# Side-chain replacements in a minibinder against a Brucella HD domain-containing protein

A glycine, the one residue without a side chain, lies among alanines in a largely helical site on an HD domain-containing protein from Brucella. A three-helix minibinder of 69 residues is designed against this site. All structures and changes in binding described here are computed rather than measured.

Target sequence: MIDVMAMAFAIGAHAAIDQRRKYTGDPYIVHPRAVVKILRDHGINDPHVIGAAWLHDVVEDTQVTIEQIETTIGPRIGHMVSELTNVPLEFGNRRARLWENLRRSGFASPDSQNIKLADLIDNTRSIVQYDPKFAPKYLEEKADTIDVLTRAKPLLIETARKTLQAGWDQLKNKS

Starting binder: QSREDLRRKFLRFMDRLLRRFRSSGHGSDGEDFRRAARRLVERFDDDDPDRRFFREFLEHFDELFEEDQ

Modelled complex:
Amino acid sequence: MIDVMAMAFAIGAHAAIDQRRKYTGDPYIVHPRAVVKILRDHGINDPHVIGAAWLHDVVEDTQVTIEQIETTIGPRIGHMVSELTNVPLEFGNRRARLWENLRRSGFASPDSQNIKLADLIDNTRSIVQYDPKFAPKYLEEKADTIDVLTRAKPLLIETARKTLQAGWDQLKNKS
Amino acid sequence: QSREDLRRKFLRFMDRLLRRFRSSGHGSDGEDFRRAARRLVERFDDDDPDRRFFREFLEHFDELFEEDQ
């Protein structure tokens, strides 16, 4: 139930700014949909976790706030979304933000770490396919990310590592 | 501008939908929530400039709801 409310909220929030996937032009919602599918394929079906996965980019990408999610959907999902939202540009330069976001990811709840792994899996597949010039840098940074997500479900950690390795293998075959 | 106004209108729509659903006393069924959303969208005036957005929202929601069930 709470997951259905979160899905409806995510659909409208991304659509209200006409957000599109960078490489395909599809409605942005196809990304949270893919993240949710990855979670369910790994036995993660808690409606609060699924709801947070639907919403995981809403604060990052739109002008919706954590407070709005808390009051409209609920405090548990709002907290997970806050753990999944990167520090703002005002925090510091790119290196400072990467370090802080990595640190925050390592202290995030197990549920949020599972969502972050599913997010990483979907994004890695897209970047390797559509942006092979930048893929090596992305793969290196995401290896560091996986290493700090020690509270996540082991099967999902394994899938994430295999996804990075498959990405490297694919880049090697294209060269 | 108009996208910021639409975002605020959508947030009000969601708040109203949630209040209506809770006050109905009906179960926590996703189908009941879907019906409540449809009823609210159907109340938009034909001349409301944002009616198309909310009808498209409902179409996407219906599609993803059925896929996820």

Each trial makes its replacements in the template, the best binder design so far, and is compared with it.

## Leu11 to Ile

Neither the template nor the Leu11 to Ile variant is predicted to be the better binder. Both isomers pack from helix 1 against target Phe9, which apparently tolerates either shape. Binder Phe21 gains contact with target Met5, but the template stays.

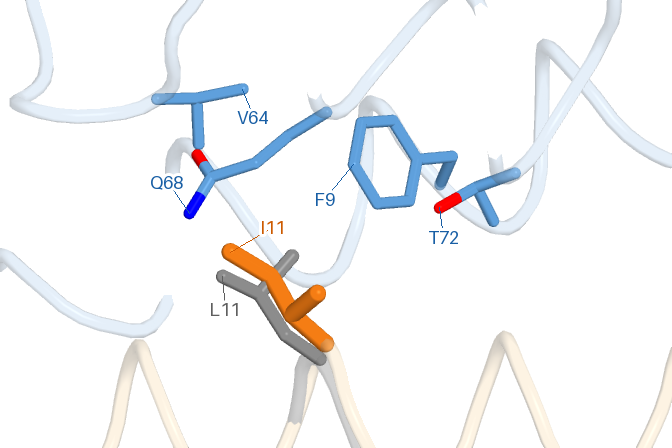
Leu11 to Ile near target Phe9, Val64, Gln68 and Thr72, with the old side chain gray, the new one orange and target residues blue. Each close-up shows one of several predicted models, with close polar atoms joined by dashes; the text goes by what most predictions agree on, which may be fewer bonds.

## Arg7 to Lys and Glu67 to Lys

Arg7 to Lys with Glu67 to Lys amounts to a large downgrade in predicted binding. In the template, Arg7 packs on target Gln63 and Glu67 forms a salt bridge with target Arg33. The variant has no reliable placement. Reversing the charge beside Arg33 could cause repulsion, though neither replacement is tested alone.

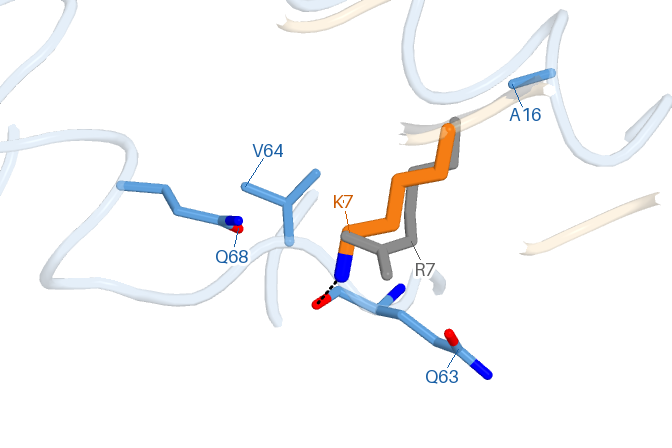
Arg7 to Lys near target Ala16, Gln63, Val64 and Gln68.

## Leu64 to Val

According to the model, Leu64 to Val likely diminishes binding greatly. Leucine extends from helix 3 to target Met7, Ile11, Ile29, Arg33 and Trp54. Valine loses Ile29 and Arg33, suggesting that it is too short to fill this pocket.

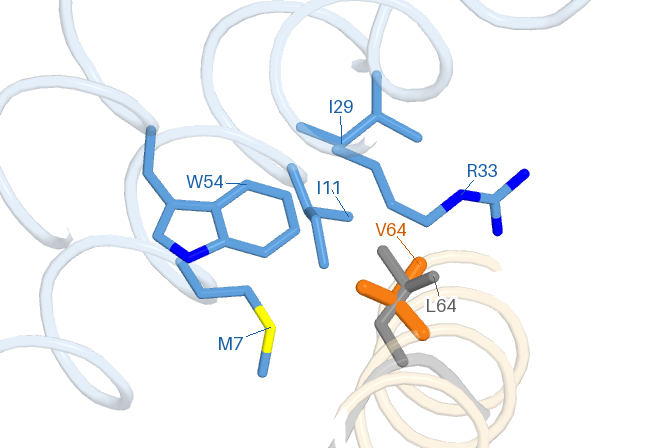
Leu64 to Val among target Met7, Ile11, Ile29, Arg33 and Trp54.

## Gly30 to Met and His60 to Tyr

With Gly30 to Met and His60 to Tyr, predicted binding is severely impaired. Gly30, in helix 2, only grazes target Met1 and Val4, as His60 does target Ile11. Either larger side chain might crowd the interface, but the modelled complex is too uncertain to tell.

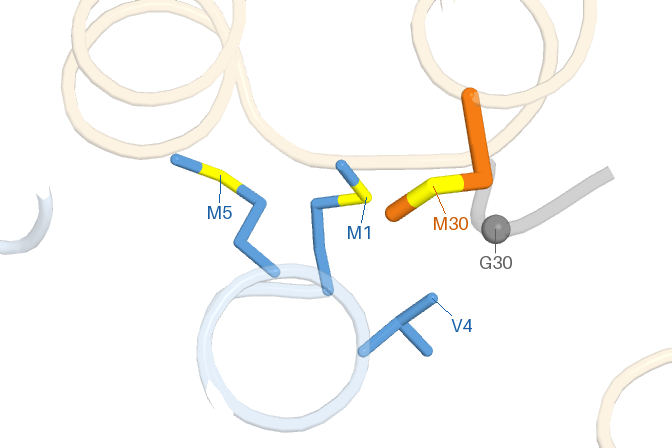
Gly30 to Met, overlaid on the template's pose, near target Met1, Val4 and Met5.

## Phe53 to Met and Leu64 to Val

The variant combining Phe53 to Met and Leu64 to Val has a much lower predicted affinity than the template. Phe53 ordinarily covers target Gly12, Ala15 and Ala16, and Leu64 fills the pocket by target Trp54. No dependable pose emerges. Valine is already costly alone, so the part played by methionine is unknown.

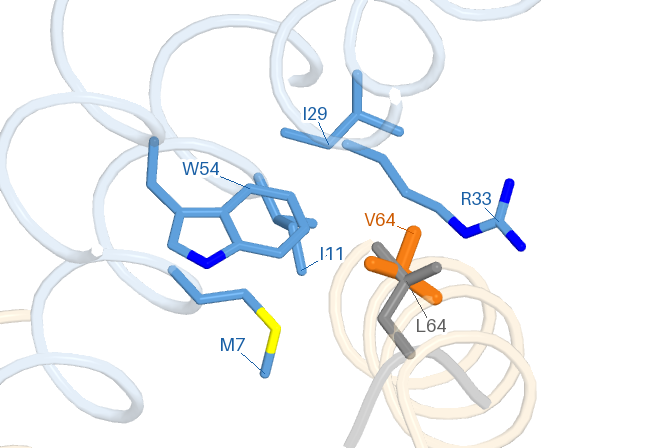
Leu64 to Val near target Met7, Ile11, Ile29, Arg33 and Trp54.

## Leu11 to Asn and Phe57 to Ile

Between the template and the variant with Leu11 to Asn and Phe57 to Ile, the better predicted binder is by far the template. There, Leu11 meets target Phe9 and Phe57 lies across target Ala8, Ile11 and Gly12. The variant cannot be placed confidently, perhaps because it gives up both a nonpolar contact and a broad ring.

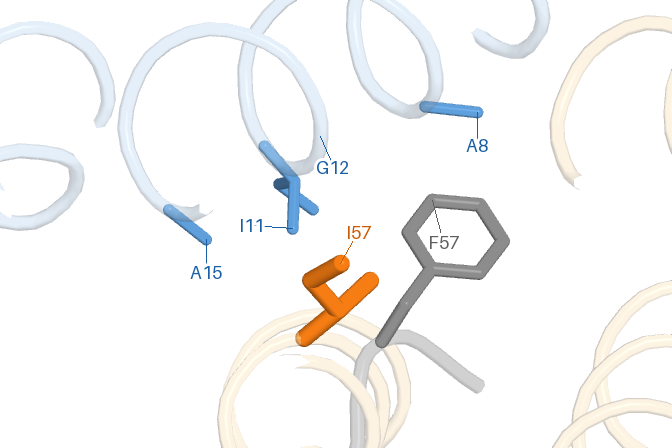
Phe57 to Ile near target Ala8, Ile11, Gly12 and Ala15.

## Phe10 to His

Phe10 to His is best read as a major downgrade to modelled binding. Phenylalanine packs against target Phe9 and Gly12, whereas histidine leaves the pose unresolved. Its smaller, polar ring probably pays for shedding water on this nonpolar surface.

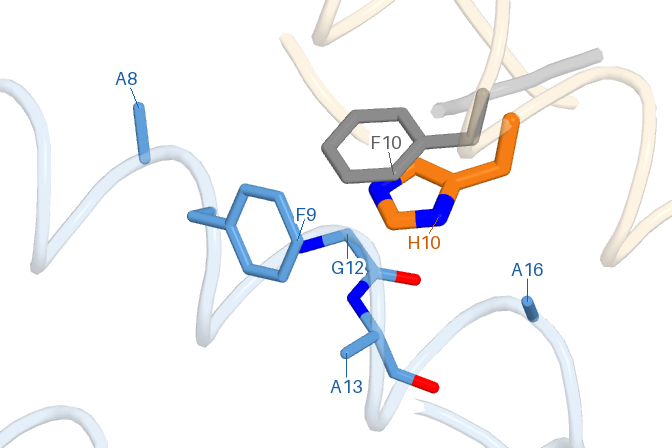
Phe10 to His near target Ala8, Phe9, Gly12, Ala13 and Ala16.

## Arg7 to Leu

The model indicates that Arg7 to Leu likely enhances binding greatly. Arginine packs only on target Gln63, while leucine also engages Ala13, Ala16 and Val64. Nearby, binder Phe10 gains target Ala13 and binder Leu11 gains target Val64. A compact hydrocarbon seems to suit this nonpolar patch better than a long, charged chain. This variant becomes the template.

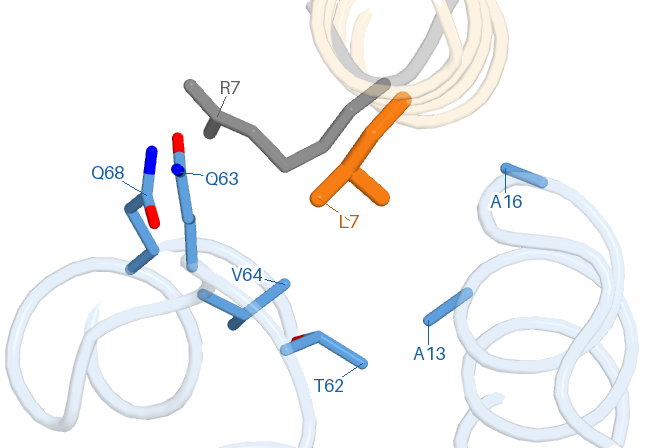
Arg7 to Leu among target Ala13, Ala16, Gln63 and Val64.

## Arg3 to Lys and Leu18 to Trp

With Arg3 to Lys and Leu18 to Trp, predicted binding is essentially unchanged. Lysine preserves the packing and backbone hydrogen bond at target Ile17 but drops the salt bridge to target Asp18. Tryptophan keeps target Met5 and loses Thr72, whose backbone also loses a hydrogen bond from binder Arg22. The contacts do not explain why these losses cost so little. The template is retained.

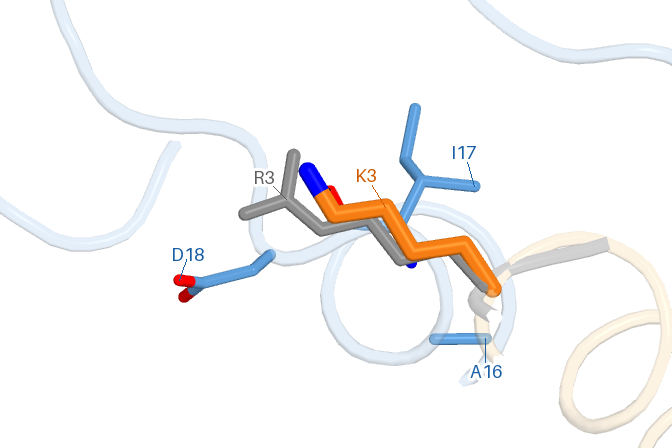
Arg3 to Lys near target Ala16, Ile17 and Asp18.

## Leu6 to Ile

The Leu6 to Ile variant has a predicted affinity similar to the template's. Either side chain rests on target Ala16, a small contact that seems indifferent to branching. Leucine stays.

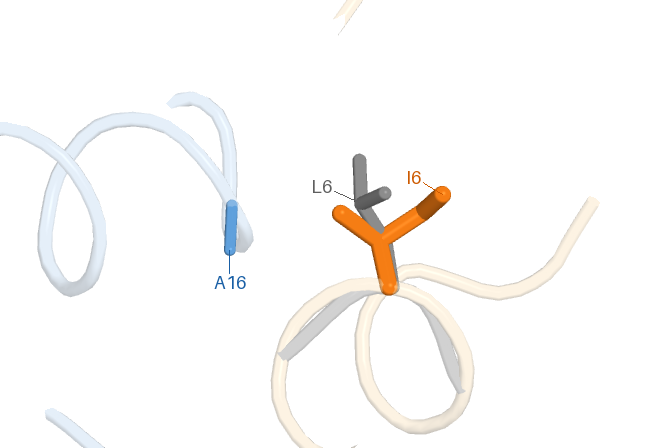
Leu6 to Ile beside target Ala16.

## Phe10 to Thr

Of the template and the Phe10 to Thr variant, the template is expected to bind far better. The ring spans target Phe9, Gly12 and Ala13, and without it no credible pose is found. Like histidine, threonine is smaller and more polar, which suggests a need for a large hydrophobic side chain here.

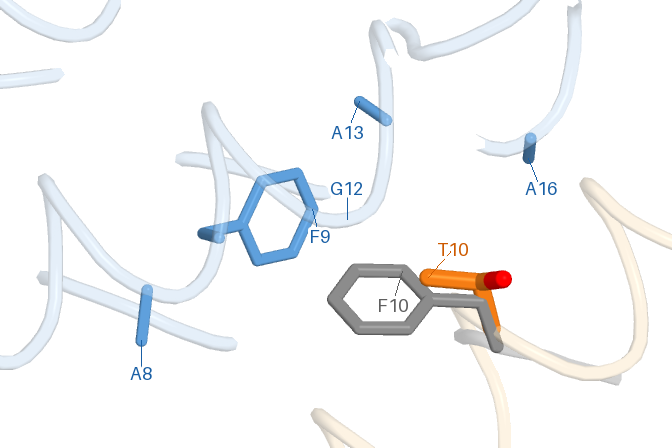
Phe10 to Thr near target Phe9, Gly12, Ala13 and Ala16.

## Phe57 to Arg and Phe61 to Tyr

Phe57 to Arg with Phe61 to Tyr represents a steep downgrade in computed binding. The original helix 3 rings together cover target Val4, Met7, Ala8, Ile11 and Gly12. The variant's position is uncertain, but a charge and a hydroxyl would plausibly both lack partners on this surface.

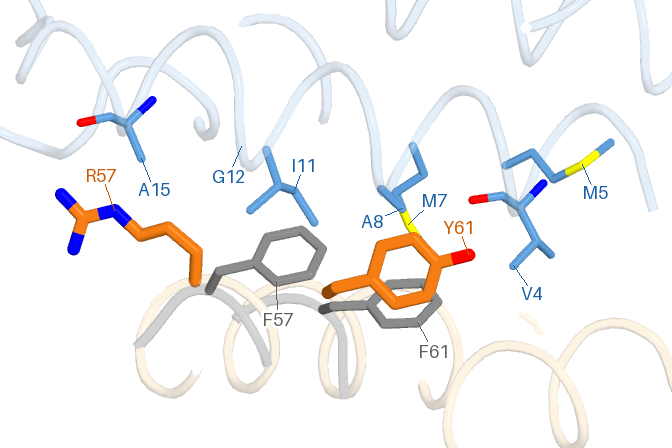
Phe57 to Arg and Phe61 to Tyr, overlaid on the template's pose, near target Val4, Met7, Ala8, Ile11 and Gly12.

## Leu7 to Thr and Phe53 to Met

In the model, Leu7 to Thr with Phe53 to Met likely weakens binding sharply. Threonine merely brushes the patch around target Ala16 and Val64 that leucine fills, and methionine makes no lasting contact where the ring covered target Gly12, Ala15 and Ala16. Binder Arg3 loses its salt bridge and binder Leu64 some packing, suggesting a general loosening.

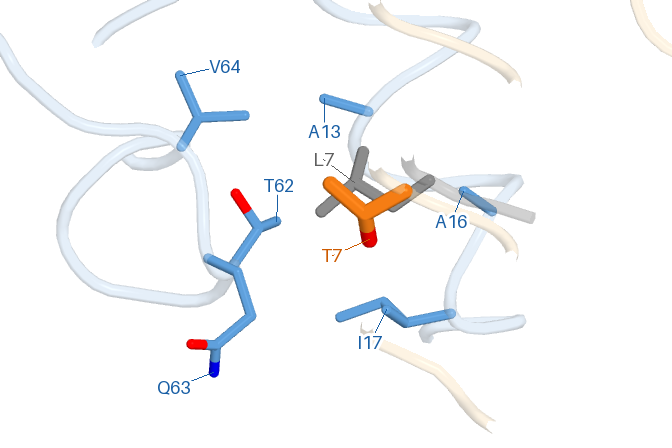
Leu7 to Thr near target Ala16, Ile17, Gln63 and Val64.

## Phe57 to His

For Phe57 to His, modelled binding is heavily impaired. Phenylalanine covers target Ala8, Ile11 and Gly12, while histidine yields no trustworthy complex. This single replacement agrees with the paired isoleucine and arginine trials: the position appears to need both breadth and hydrophobicity.

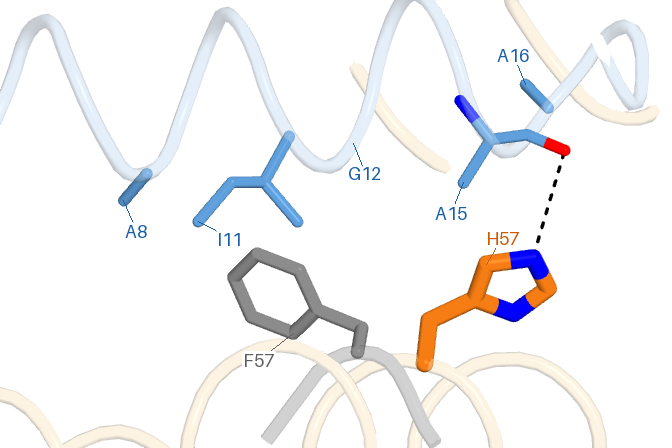
Phe57 to His near target Ala8, Ile11, Gly12 and Ala15.

## Phe61 to Tyr

The Phe61 to Tyr variant has a lower predicted affinity than the template. Both rings pack on target Val4, Met7, Ala8 and Ile11, so the contacts do not account for the loss. Burial of the added hydroxyl is one possible cause.

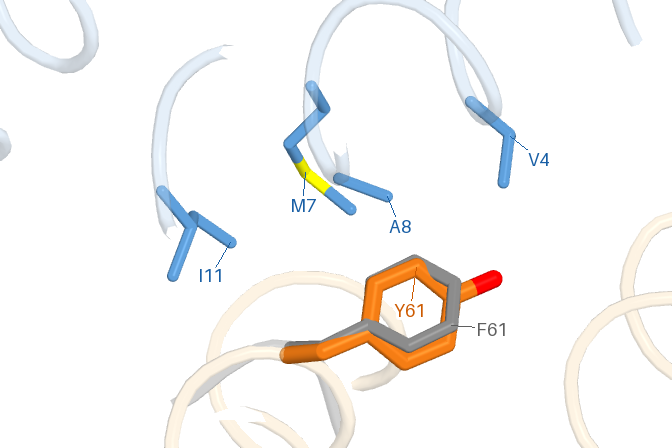
Phe61 to Tyr against target Val4, Met7, Ala8 and Ile11.

## Leu7 to Phe and Leu64 to Ala

Comparing the template with the variant bearing Leu7 to Phe and Leu64 to Ala, the better predicted binder is the template. Phenylalanine keeps leucine's partners and adds target Thr62, but binder Arg3, Leu11 and Phe53 each lose some contact. Alanine retains only target Met7 and Trp54. An underfilled pocket could explain the decline, as with valine, though the ring's effect cannot be separated.

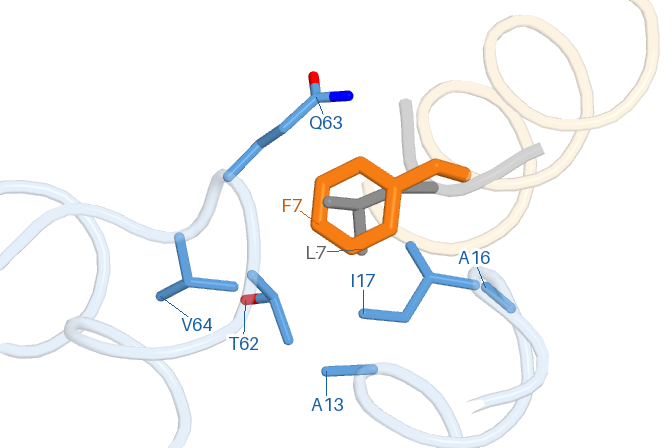
Leu7 to Phe among target Ala13, Ala16, Thr62, Gln63 and Val64.

## Leu7 to Ile and Phe53 to Ile

Leu7 to Ile with Phe53 to Ile comes out as a large downgrade in predicted binding. At position 7, isoleucine keeps target Ala13, Ala16 and Val64 but loses Gln63. At position 53, it leaves target Gly12 and Ala15 and scarcely reaches Ala16. Binder Arg3 again loses its salt bridge. The missing ring is a plausible cause, although it is never replaced alone.

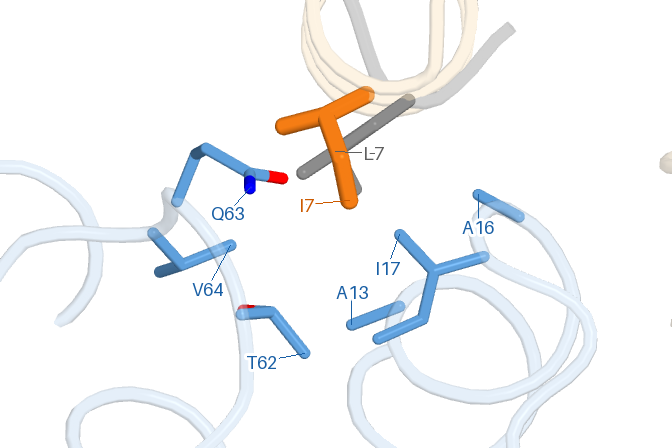
Leu7 to Ile near target Ala13, Ala16, Gln63 and Val64.

## Leu11 to Val and Asp68 to Gln

By the model's account, Leu11 to Val with Asp68 to Gln likely enhances binding. Valine only skims target Phe9 and Val64, where leucine packed. Aspartate formed a salt bridge with target Arg40 but lay near the like-charged target Asp3. Glutamine hydrogen-bonds to Arg40 and packs on target Trp54, while binder Glu67 gains packing on target Arg33. Relief of repulsion may contribute, but neither replacement can be credited alone. Both are carried forward.

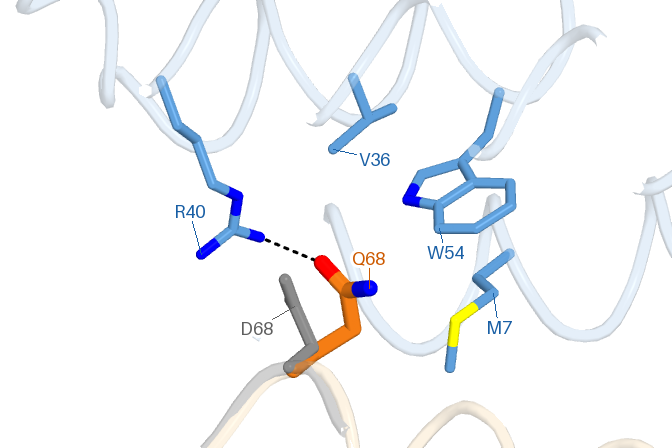
Asp68 to Gln near target Met7, Val36, Arg40 and Trp54.

## What the target asks of a binder

The best design carries Arg7 to Leu, Leu11 to Val and Asp68 to Gln. It is predicted to bind far better than the starting design, with a confidently modelled interface.

Final binder: QSREDLLRKFVRFMDRLLRRFRSSGHGSDGEDFRRAARRLVERFDDDDPDRRFFREFLEHFDELFEEQQ

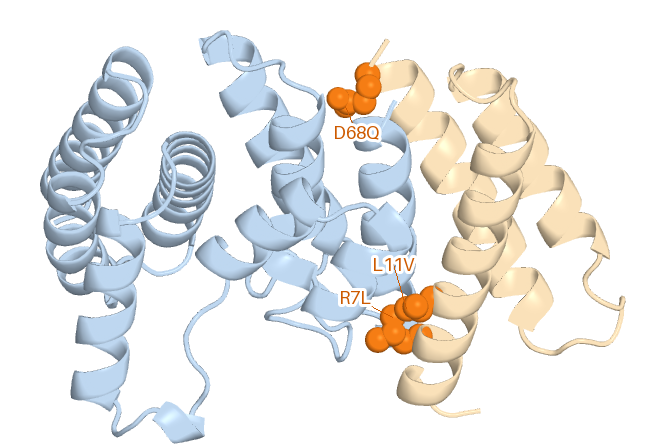
The final complex, with the target pale blue, the binder pale orange and side chains that differ from the start as orange spheres.

The predictions favor broad, nonpolar rings over the target's first helix, where Gly12 and the surrounding alanines leave room for them. Single replacements support phenylalanine at binder positions 10, 57 and 61, and paired ones suggest it at 53. Leucine is favored at position 7, between target Ala13, Ala16 and Val64, and at 64, where it reaches target Ile29 and Arg33. Positions 6 and 11 tolerate similar aliphatic side chains.

At the edges, the best design pairs binder Arg3 with target Asp18, Glu67 with target Arg33, and neutral Gln68 with target Arg40, although the evidence for each is indirect. The predictions disfavor polar or smaller substitutes for the central rings, a charged arginine at position 7 and a shortened side chain at 64. Less certainly, they also argue against a positive charge at 67 and added bulk at 30 and 60.